# Minibinder variants against NAD(P)H dehydrogenase (quinone)

The surface covered on the target, a eukaryotic NAD(P)H dehydrogenase (quinone), comprised several largely hydrophobic strands, the helices beside them and a rim of loops. The 63-residue minibinder laid a long helix across this surface and paired a strand with the target's backbone. All structures and all changes in binding were computed, and none was checked by experiment.

Target sequence: MTSLIQQVPETISNVILQKMKAPAKADDVPEIRPEQLIDADGFLFGFPSRFGVMAAQFKAFFDATSELWERQALAGKPAGIFWSTGFHGGGQELTALTAVTQLAHHGMIFVPLGYTFGSGMFEMNEVKGGSSYGAGTYAADGSREPTELELQQAFHQGKYVAEIAKKLKNKPLSA

Starting binder sequence: LSLEGMSPEERIQELTRRSSAENDRAAQLAEAFQRGIFARLGEYNRQGHNYRVKRVHQVRSPE

This is the structural model for those sequences.
Amino acid sequence: MTSLIQQVPETISNVILQKMKAPAKADDVPEIRPEQLIDADGFLFGFPSRFGVMAAQFKAFFDATSELWERQALAGKPAGIFWSTGFHGGGQELTALTAVTQLAHHGMIFVPLGYTFGSGMFEMNEVKGGSSYGAGTYAADGSREPTELELQQAFHQGKYVAEIAKKLKNKPLSA
Amino acid sequence: LSLEGMSPEERIQELTRRSSAENDRAAQLAEAFQRGIFARLGEYNRQGHNYRVKRVHQVRSPE
Repeated sequence: MTSLIQQVPETISNVILQKMKAPAKADDVPEIRPEQLIDADGFLFGFPSRFGVMAAQFKAFFDATSELWERQALAGKPAGIFWSTGFHGGGQELTALTAVTQLAHHGMIFVPLGYTFGSGMFEMNEVKGGSSYGAGTYAADGSREPTELELQQAFHQGKYVAEIAKKLKNKPLSA
Repeated sequence: LSLEGMSPEERIQELTRRSSAENDRAAQLAEAFQRGIFARLGEYNRQGHNYRVKRVHQVRSPE
């Protein structure tokens, strides 16, 4: 089958989430457990930025992967990163760079975009959420939607990571 | 910014809404990622090849 979309588990109690009036959890997006990463040929990890790093909820998921790390079960798997922020200058690429530390300790291969997206990388007439590191978007105060350019870059990133995952599957390591 | 005049409870709820919107924006890229993955791998997977690229993201929590 094709790719699966999954969300990380909650780290805040339901009582507190209700008091905060947090939106309902998406019923059609299953939660991921760390062991479910093993059967994937590649990943796209995405999270909001918080002070230059991934949000704590996503970091808690990576903290739960220590058994996989001990076995190096994810080694050699390609992974791309994407993000969302509130405003421009809010740690976009920095969030990707700090997240690469998680990939490195698992022996995964970070898959950047470089400039393979083409002319869209050079647009100067609108604010762009993504970069050579990956796709991204800005939410502002919640009023901003992803632009067509940002959606096109995300489409490209999905295709590019999938291509890399296909090329790497079952390739034997050198002796 | 536009939090002035809100009670403490109202401020928490507004900041929660803004954080949740940020999560939603990452999720709004999801369909585009999936279409891109399918564009590259769909035919191979229909032929019985089992290529799996998982998208894992934070969609909701206001942390």

Each trial mutated the current lead, meaning the best design up to that point, and was compared with it.

## The binder's helix and connecting loop

Trial 1 combined S20->R + Y51->R. Binder S20, in the helix, touched target P23, while binder Y51, in the loop before the strand, lay against target K166 and K169. What followed for predicted binding was impairment, and the starting design was kept. The variant could not be placed reliably on the target, so its contacts were unknown. An arginine near those lysines may have been repelled, but neither mutation was tested alone.

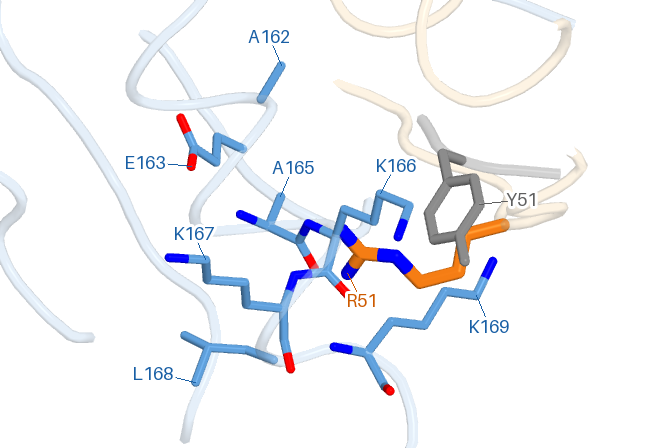
Y51->R overlaid on the earlier design's pose, with the old side chain in gray, the new one in orange and target residues, including A165, K166 and K169, in blue. Throughout, dashed lines are the polar contacts of just the one model drawn; a bond that most other predictions lack is treated as absent in the text.

Trial 2 introduced A26->L in the helix, where the alanine only grazed target F82 and S84. The computed consequence was strengthened binding, and the variant became the current lead. The leucine packed against target G46, F47, P48, F82, W83 and S84. It probably filled a largely hydrophobic space that a methyl group had left open.

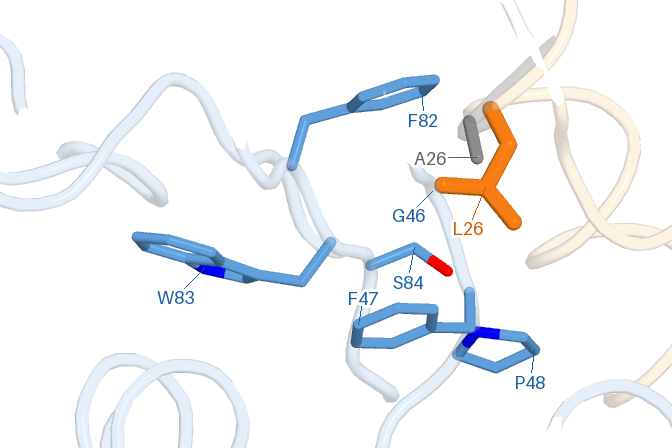
A26->L beside target G46, F47, P48, F82, W83 and S84.

Trial 3 tested Y51->M, replacing a tyrosine that touched target K166 and K169 and, in this lead, hydrogen-bonded to N170. With methionine present, modelled binding appeared unaffected, and Y51 stayed. Methionine kept the lysine contacts and reached target D41 and A165, but the N170 bond disappeared, as did the backbone bond from binder N50 to target K169. Added packing may have offset the lost polar contacts.

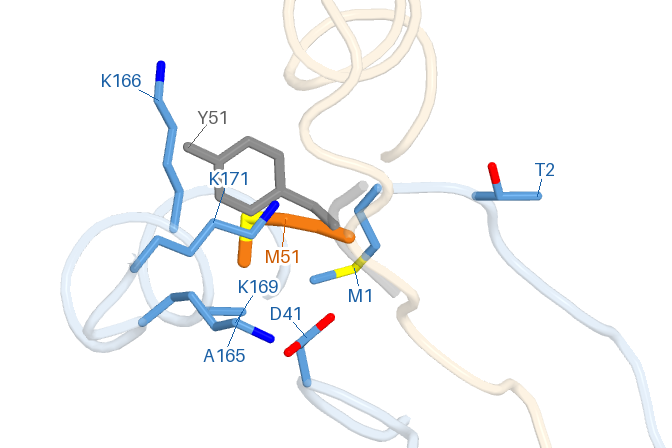
Y51->M with target D41, A165, K166 and K169.

## The central helix face and neighbouring contacts

Trial 4 paired R40->E + R55->I. Binder R40, in the helix, formed a salt bridge with target E163 but sat near the positive K166. Binder R55, in the strand, hydrogen-bonded to target S3 and touched I5 and L44. The pair was expected to strengthen the complex greatly, and both mutations were carried forward.

Binder E40 formed a salt bridge with target K166, though it now lay near the negative E163. Binder I55 kept the backbone bonds to target L4 and Q6 and added packing on F82, while binder Q34 engaged target S3 and L4. Isoleucine favors strands and plausibly suited these nonpolar neighbours better than a charged residue, but the two contributions could not be separated.

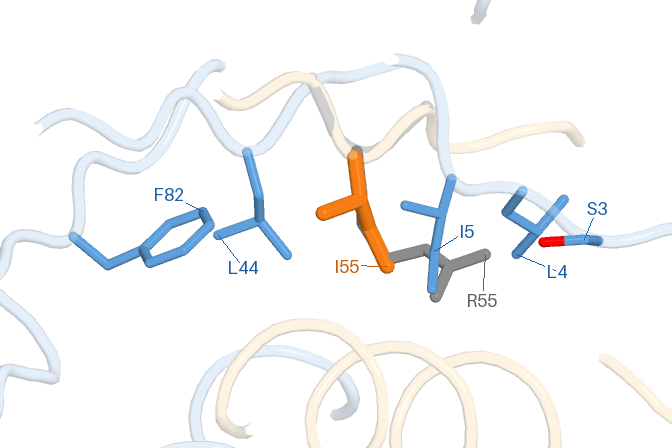
R55->I among target S3, L4, I5, L44 and F82.

Trial 5 made F33->Q + E40->H in the helix. Binder F33 contacted target L44, F82, A135, A154, Q157 and G158, and binder E40 was paired with target K166. Against the current lead, the variant was predicted to tie on binding and was set aside. Glutamine still packed on target L44, F82 and A154 and hydrogen-bonded to Q157. Histidine lost the salt bridge, while binder Y44 gained a hydrogen bond to target K166. The new polar contacts may have balanced the losses.

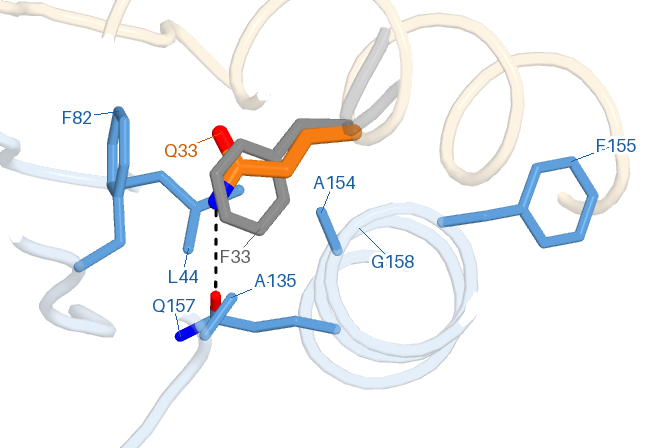
F33->Q with target L44, F82, A154 and Q157.

Trial 6 combined F33->M + Q34->V, replacing the same phenylalanine and the adjacent glutamine, which hydrogen-bonded to target S3 and the L4 backbone. Benchmarked against the current lead, the variant ranked about equally for predicted binding and was not adopted. Methionine retained target L44, F82, A154 and Q157, and valine exchanged the hydrogen bonds for packing on target M1 while still touching I5. An aromatic ring thus seemed dispensable at binder position 33.

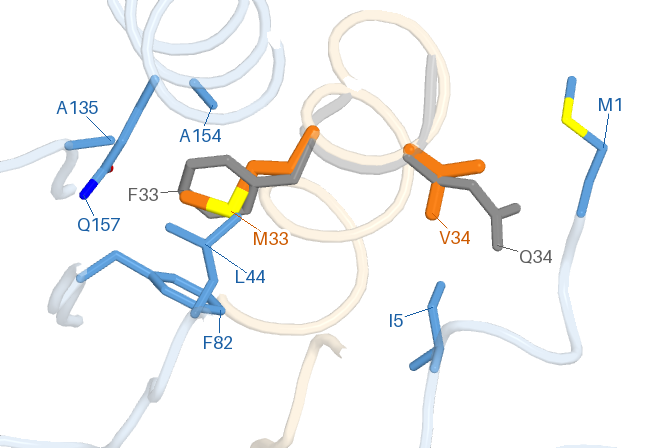
F33->M + Q34->V near target M1, I5, L44, F82 and A154.

Trial 7 introduced L26->Y + P62->I. Binder L26 occupied the site between target G46 to P48 and F82 to S84, and binder P62, in the tail, touched target I12, L17 and M20. The predicted result was impaired binding, so the lead was unchanged. Tyrosine hydrogen-bonded to the target G46 backbone but lost W83, and isoleucine lost target L17. Binder E22 also gave up hydrogen bonds to target S84 and G86, and binder R17 its bond to target D141. The larger ring may have displaced the helix, although the tail mutation could also have contributed.

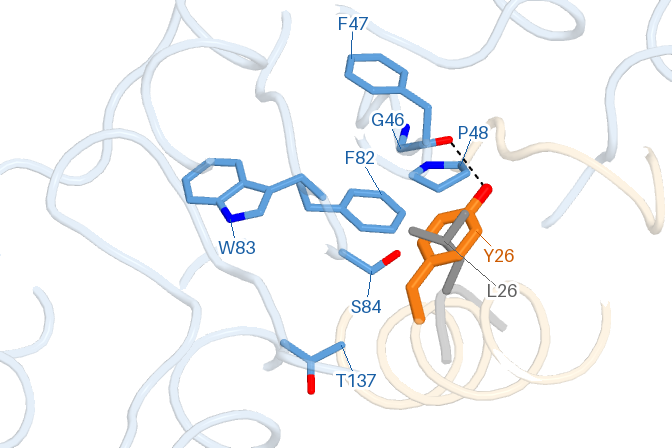
L26->Y beside target G46, F47, P48, F82, W83 and S84.

Trial 8 tested F33->I alone, removing the ring that lay between target L44 and F82 and the target helix carrying A154. The modelled consequence was stronger binding, and I33 entered the current lead. Isoleucine kept target L44, F82, A154 and G158 but no longer reached A135 or Q157, and binder A30 shifted from target I5 to F82. The contacts did not readily explain the gain. A compact, branched side chain may simply have fitted better than phenylalanine, methionine or glutamine.

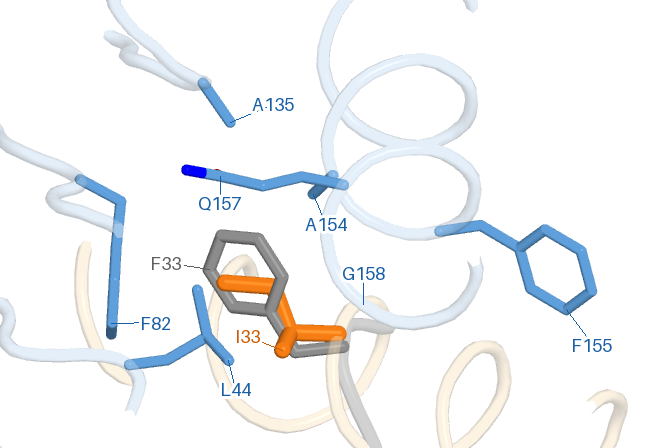
F33->I among target L44, F82, A154 and G158.

Trial 9 made I37->Y one helical turn further on, where isoleucine rested on target L4, G158 and A162. In the presence of tyrosine, computed binding appeared diminished, and I37 was retained. The tyrosine touched target L4 and A162 but not G158, and binder V53 lost its contact with target A162. The ring was probably too bulky to sit closely against this target helix.

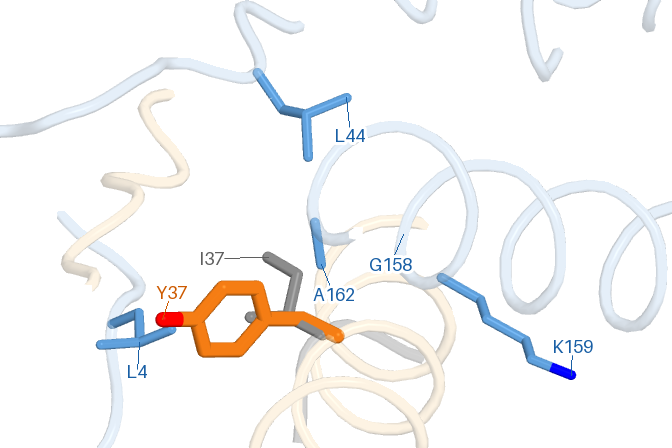
I37->Y with target L4, L44, G158 and A162.

## The length of the helix and the interface rim

Trial 10 paired R17->T + A30->F, both in the helix. Binder R17 hydrogen-bonded to the backbone of target D141, and binder A30 touched target F82. The mutations were expected to weaken the complex and were dropped. Threonine made no persistent contact, and neighbouring binder T16 lost target M20 and A22. Phenylalanine reached target I5 as well as F82, while binder E31 lost target I5. Loss of the hydrogen bond, crowding by the ring, or both could have been responsible.

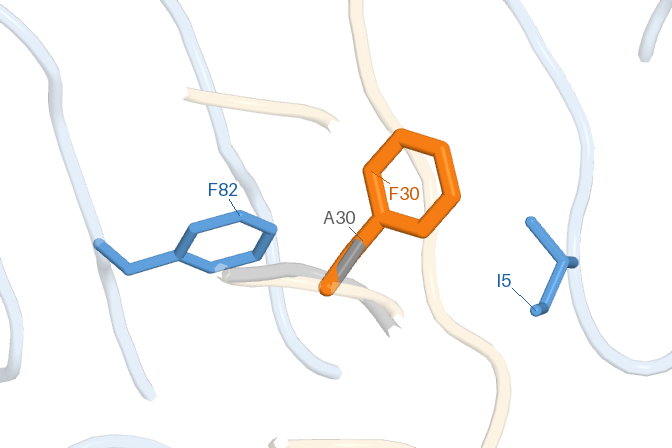
A30->F beside target I5 and F82.

Trial 11 tested I12->V near the start of the helix, where isoleucine touched target M20. The prediction was a likely tie with the current lead, which kept I12. Valine touched the same methionine, suggesting that the extra carbon of isoleucine added little. A hydrogen bond from binder E63 to target T11 disappeared without evident cost.

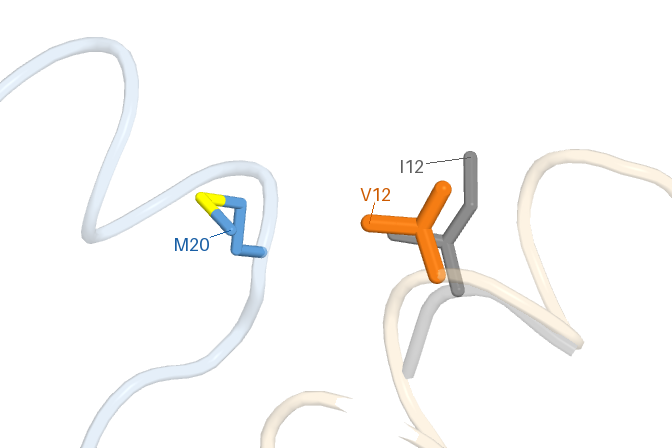
I12->V next to target M20.

Trial 12 combined S20->Q + Y51->V. Binder S20 still touched target P23, and binder Y51 contacted target K166, K169 and N170. Compared with the current lead, the variant ranked higher for predicted binding, and both mutations were kept. Glutamine stayed on target P23, valine packed on target A165 and K166, and binder Y44 took over hydrogen bonding to target N170. A compact side chain may have suited the loop, but methionine had also reached A165 without benefit, and the share due to glutamine remained unknown.

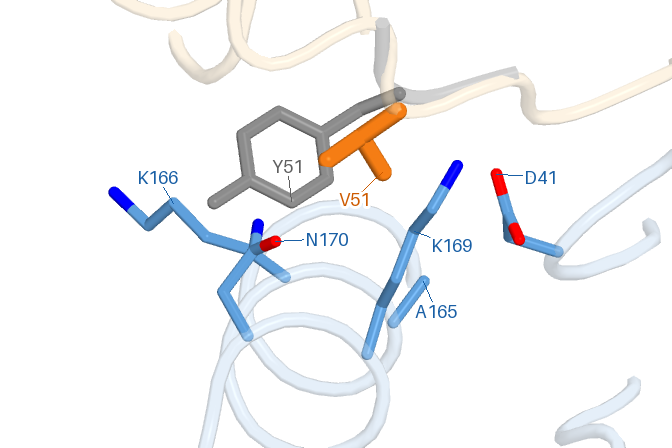
Y51->V with target A165, K166, K169 and N170.

Trial 13 introduced Y44->H late in the helix, where tyrosine lay on target K166 and made that new bond to N170. No net effect on binding was predicted, and Y44 stayed. Histidine preserved the lysine contact but not the hydrogen bond, which suggested that this bond contributed little.

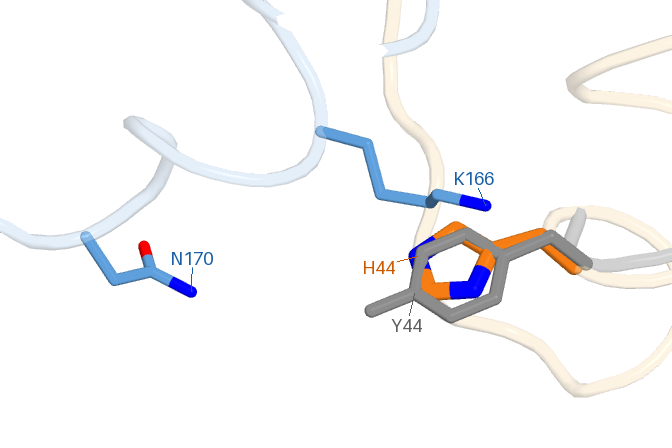
Y44->H near target K166 and N170.

Trial 14 made L29->T + A30->I in mid-helix. Binder L29 packed on target F82, G136, T137 and A154, and binder A30 on target F82. The computed consequence was weakened binding, and neither mutation was retained. Threonine made only marginal contacts, while isoleucine added target I5. Binder I33 lost target G158, and binder Q34 lost its bond to the target L4 backbone. The short, polar threonine probably left a gap, although crowding was also possible, since both trials that enlarged binder A30 fared worse.

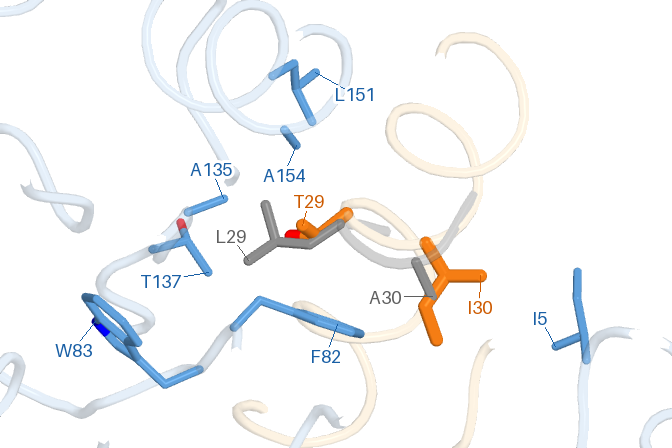
L29->T + A30->I among target I5, F82, T137, L151 and A154.

## The paired strand

Trial 15 paired R18->Y + V56->M. Binder R18, in the helix, touched target D141. Binder V56, in the strand, packed on target I32, F45 and F58 and made backbone bonds to L44 and G46. With both mutations present, modelled binding appeared unaffected, and the lead stood. Tyrosine remained on target D141, and methionine kept the valine's contacts while reaching target L37 and F61. This gain may have been cancelled nearby, where binder H57 lost target F82 and binder Q58 lost its backbone bond to target G46.

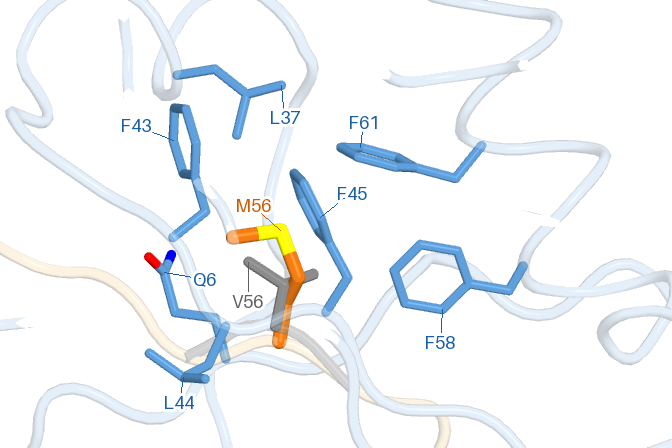
V56->M with target L37, L44, F45, F58 and F61.

Trial 16 tested V53->I in the strand, where valine touched target G42, F43 and A162. The mutation was expected to leave the strength of the complex about unchanged and was not adopted. Isoleucine kept target G42 and F43 but lost A162, while binder K54 gained target Q36. The added bulk apparently brought no net improvement in packing.

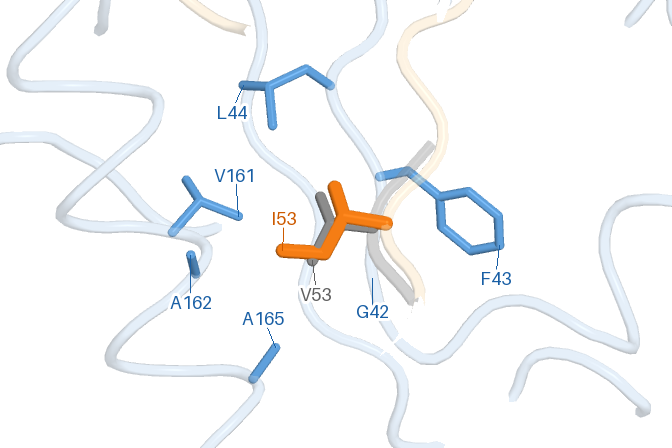
V53->I beside target G42, F43 and A162.

## The whole interface

The best design overall was the lead from trial 12, carrying S20->Q + A26->L + F33->I + R40->E + Y51->V + R55->I. Its predicted binding was far better than that of the starting design, and its interface was modelled with confidence.

Final binder sequence: LSLEGMSPEERIQELTRRSQAENDRLAQLAEAIQRGIFAELGEYNRQGHNVRVKIVHQVRSPE

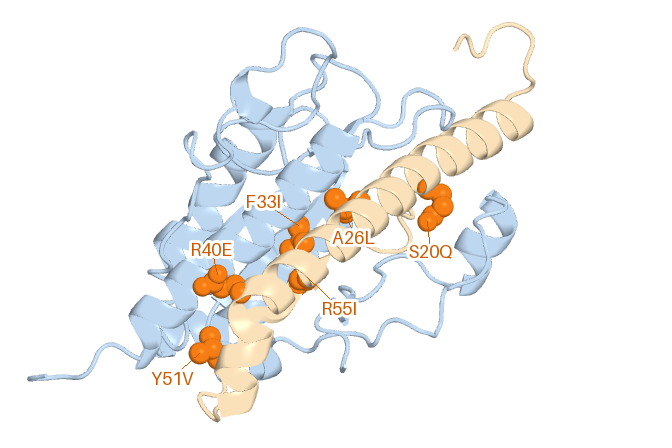
The final complex, with the target in pale blue, the binder in pale orange and side chains that differ from the start as orange spheres.

The predictions favored closely fitted aliphatic side chains around target F82 and L44. Leucine at binder position 26 and isoleucine at 33 each helped on their own, and binder L29, A30, I37 and I55 completed this core. Binder residues 52 to 58 supplied backbone pairing, with valine sufficient at 53 and 56. Binder E22 and R25, never varied, formed salt bridges with target R50 and E145, respectively.

The largest predicted gain came jointly from binder I55 in the core and E40 near target K159 and K166. Binder Q20 and V51 likewise helped as a pair, whereas positions 12, 18 and 44 tolerated the substitutions tried.

The predictions disfavored tyrosine at binder position 37. On the less certain evidence of paired mutations, they also argued against tyrosine at 26, bulky residues at 30, threonine at 17 or 29, and arginines at 20 and 51.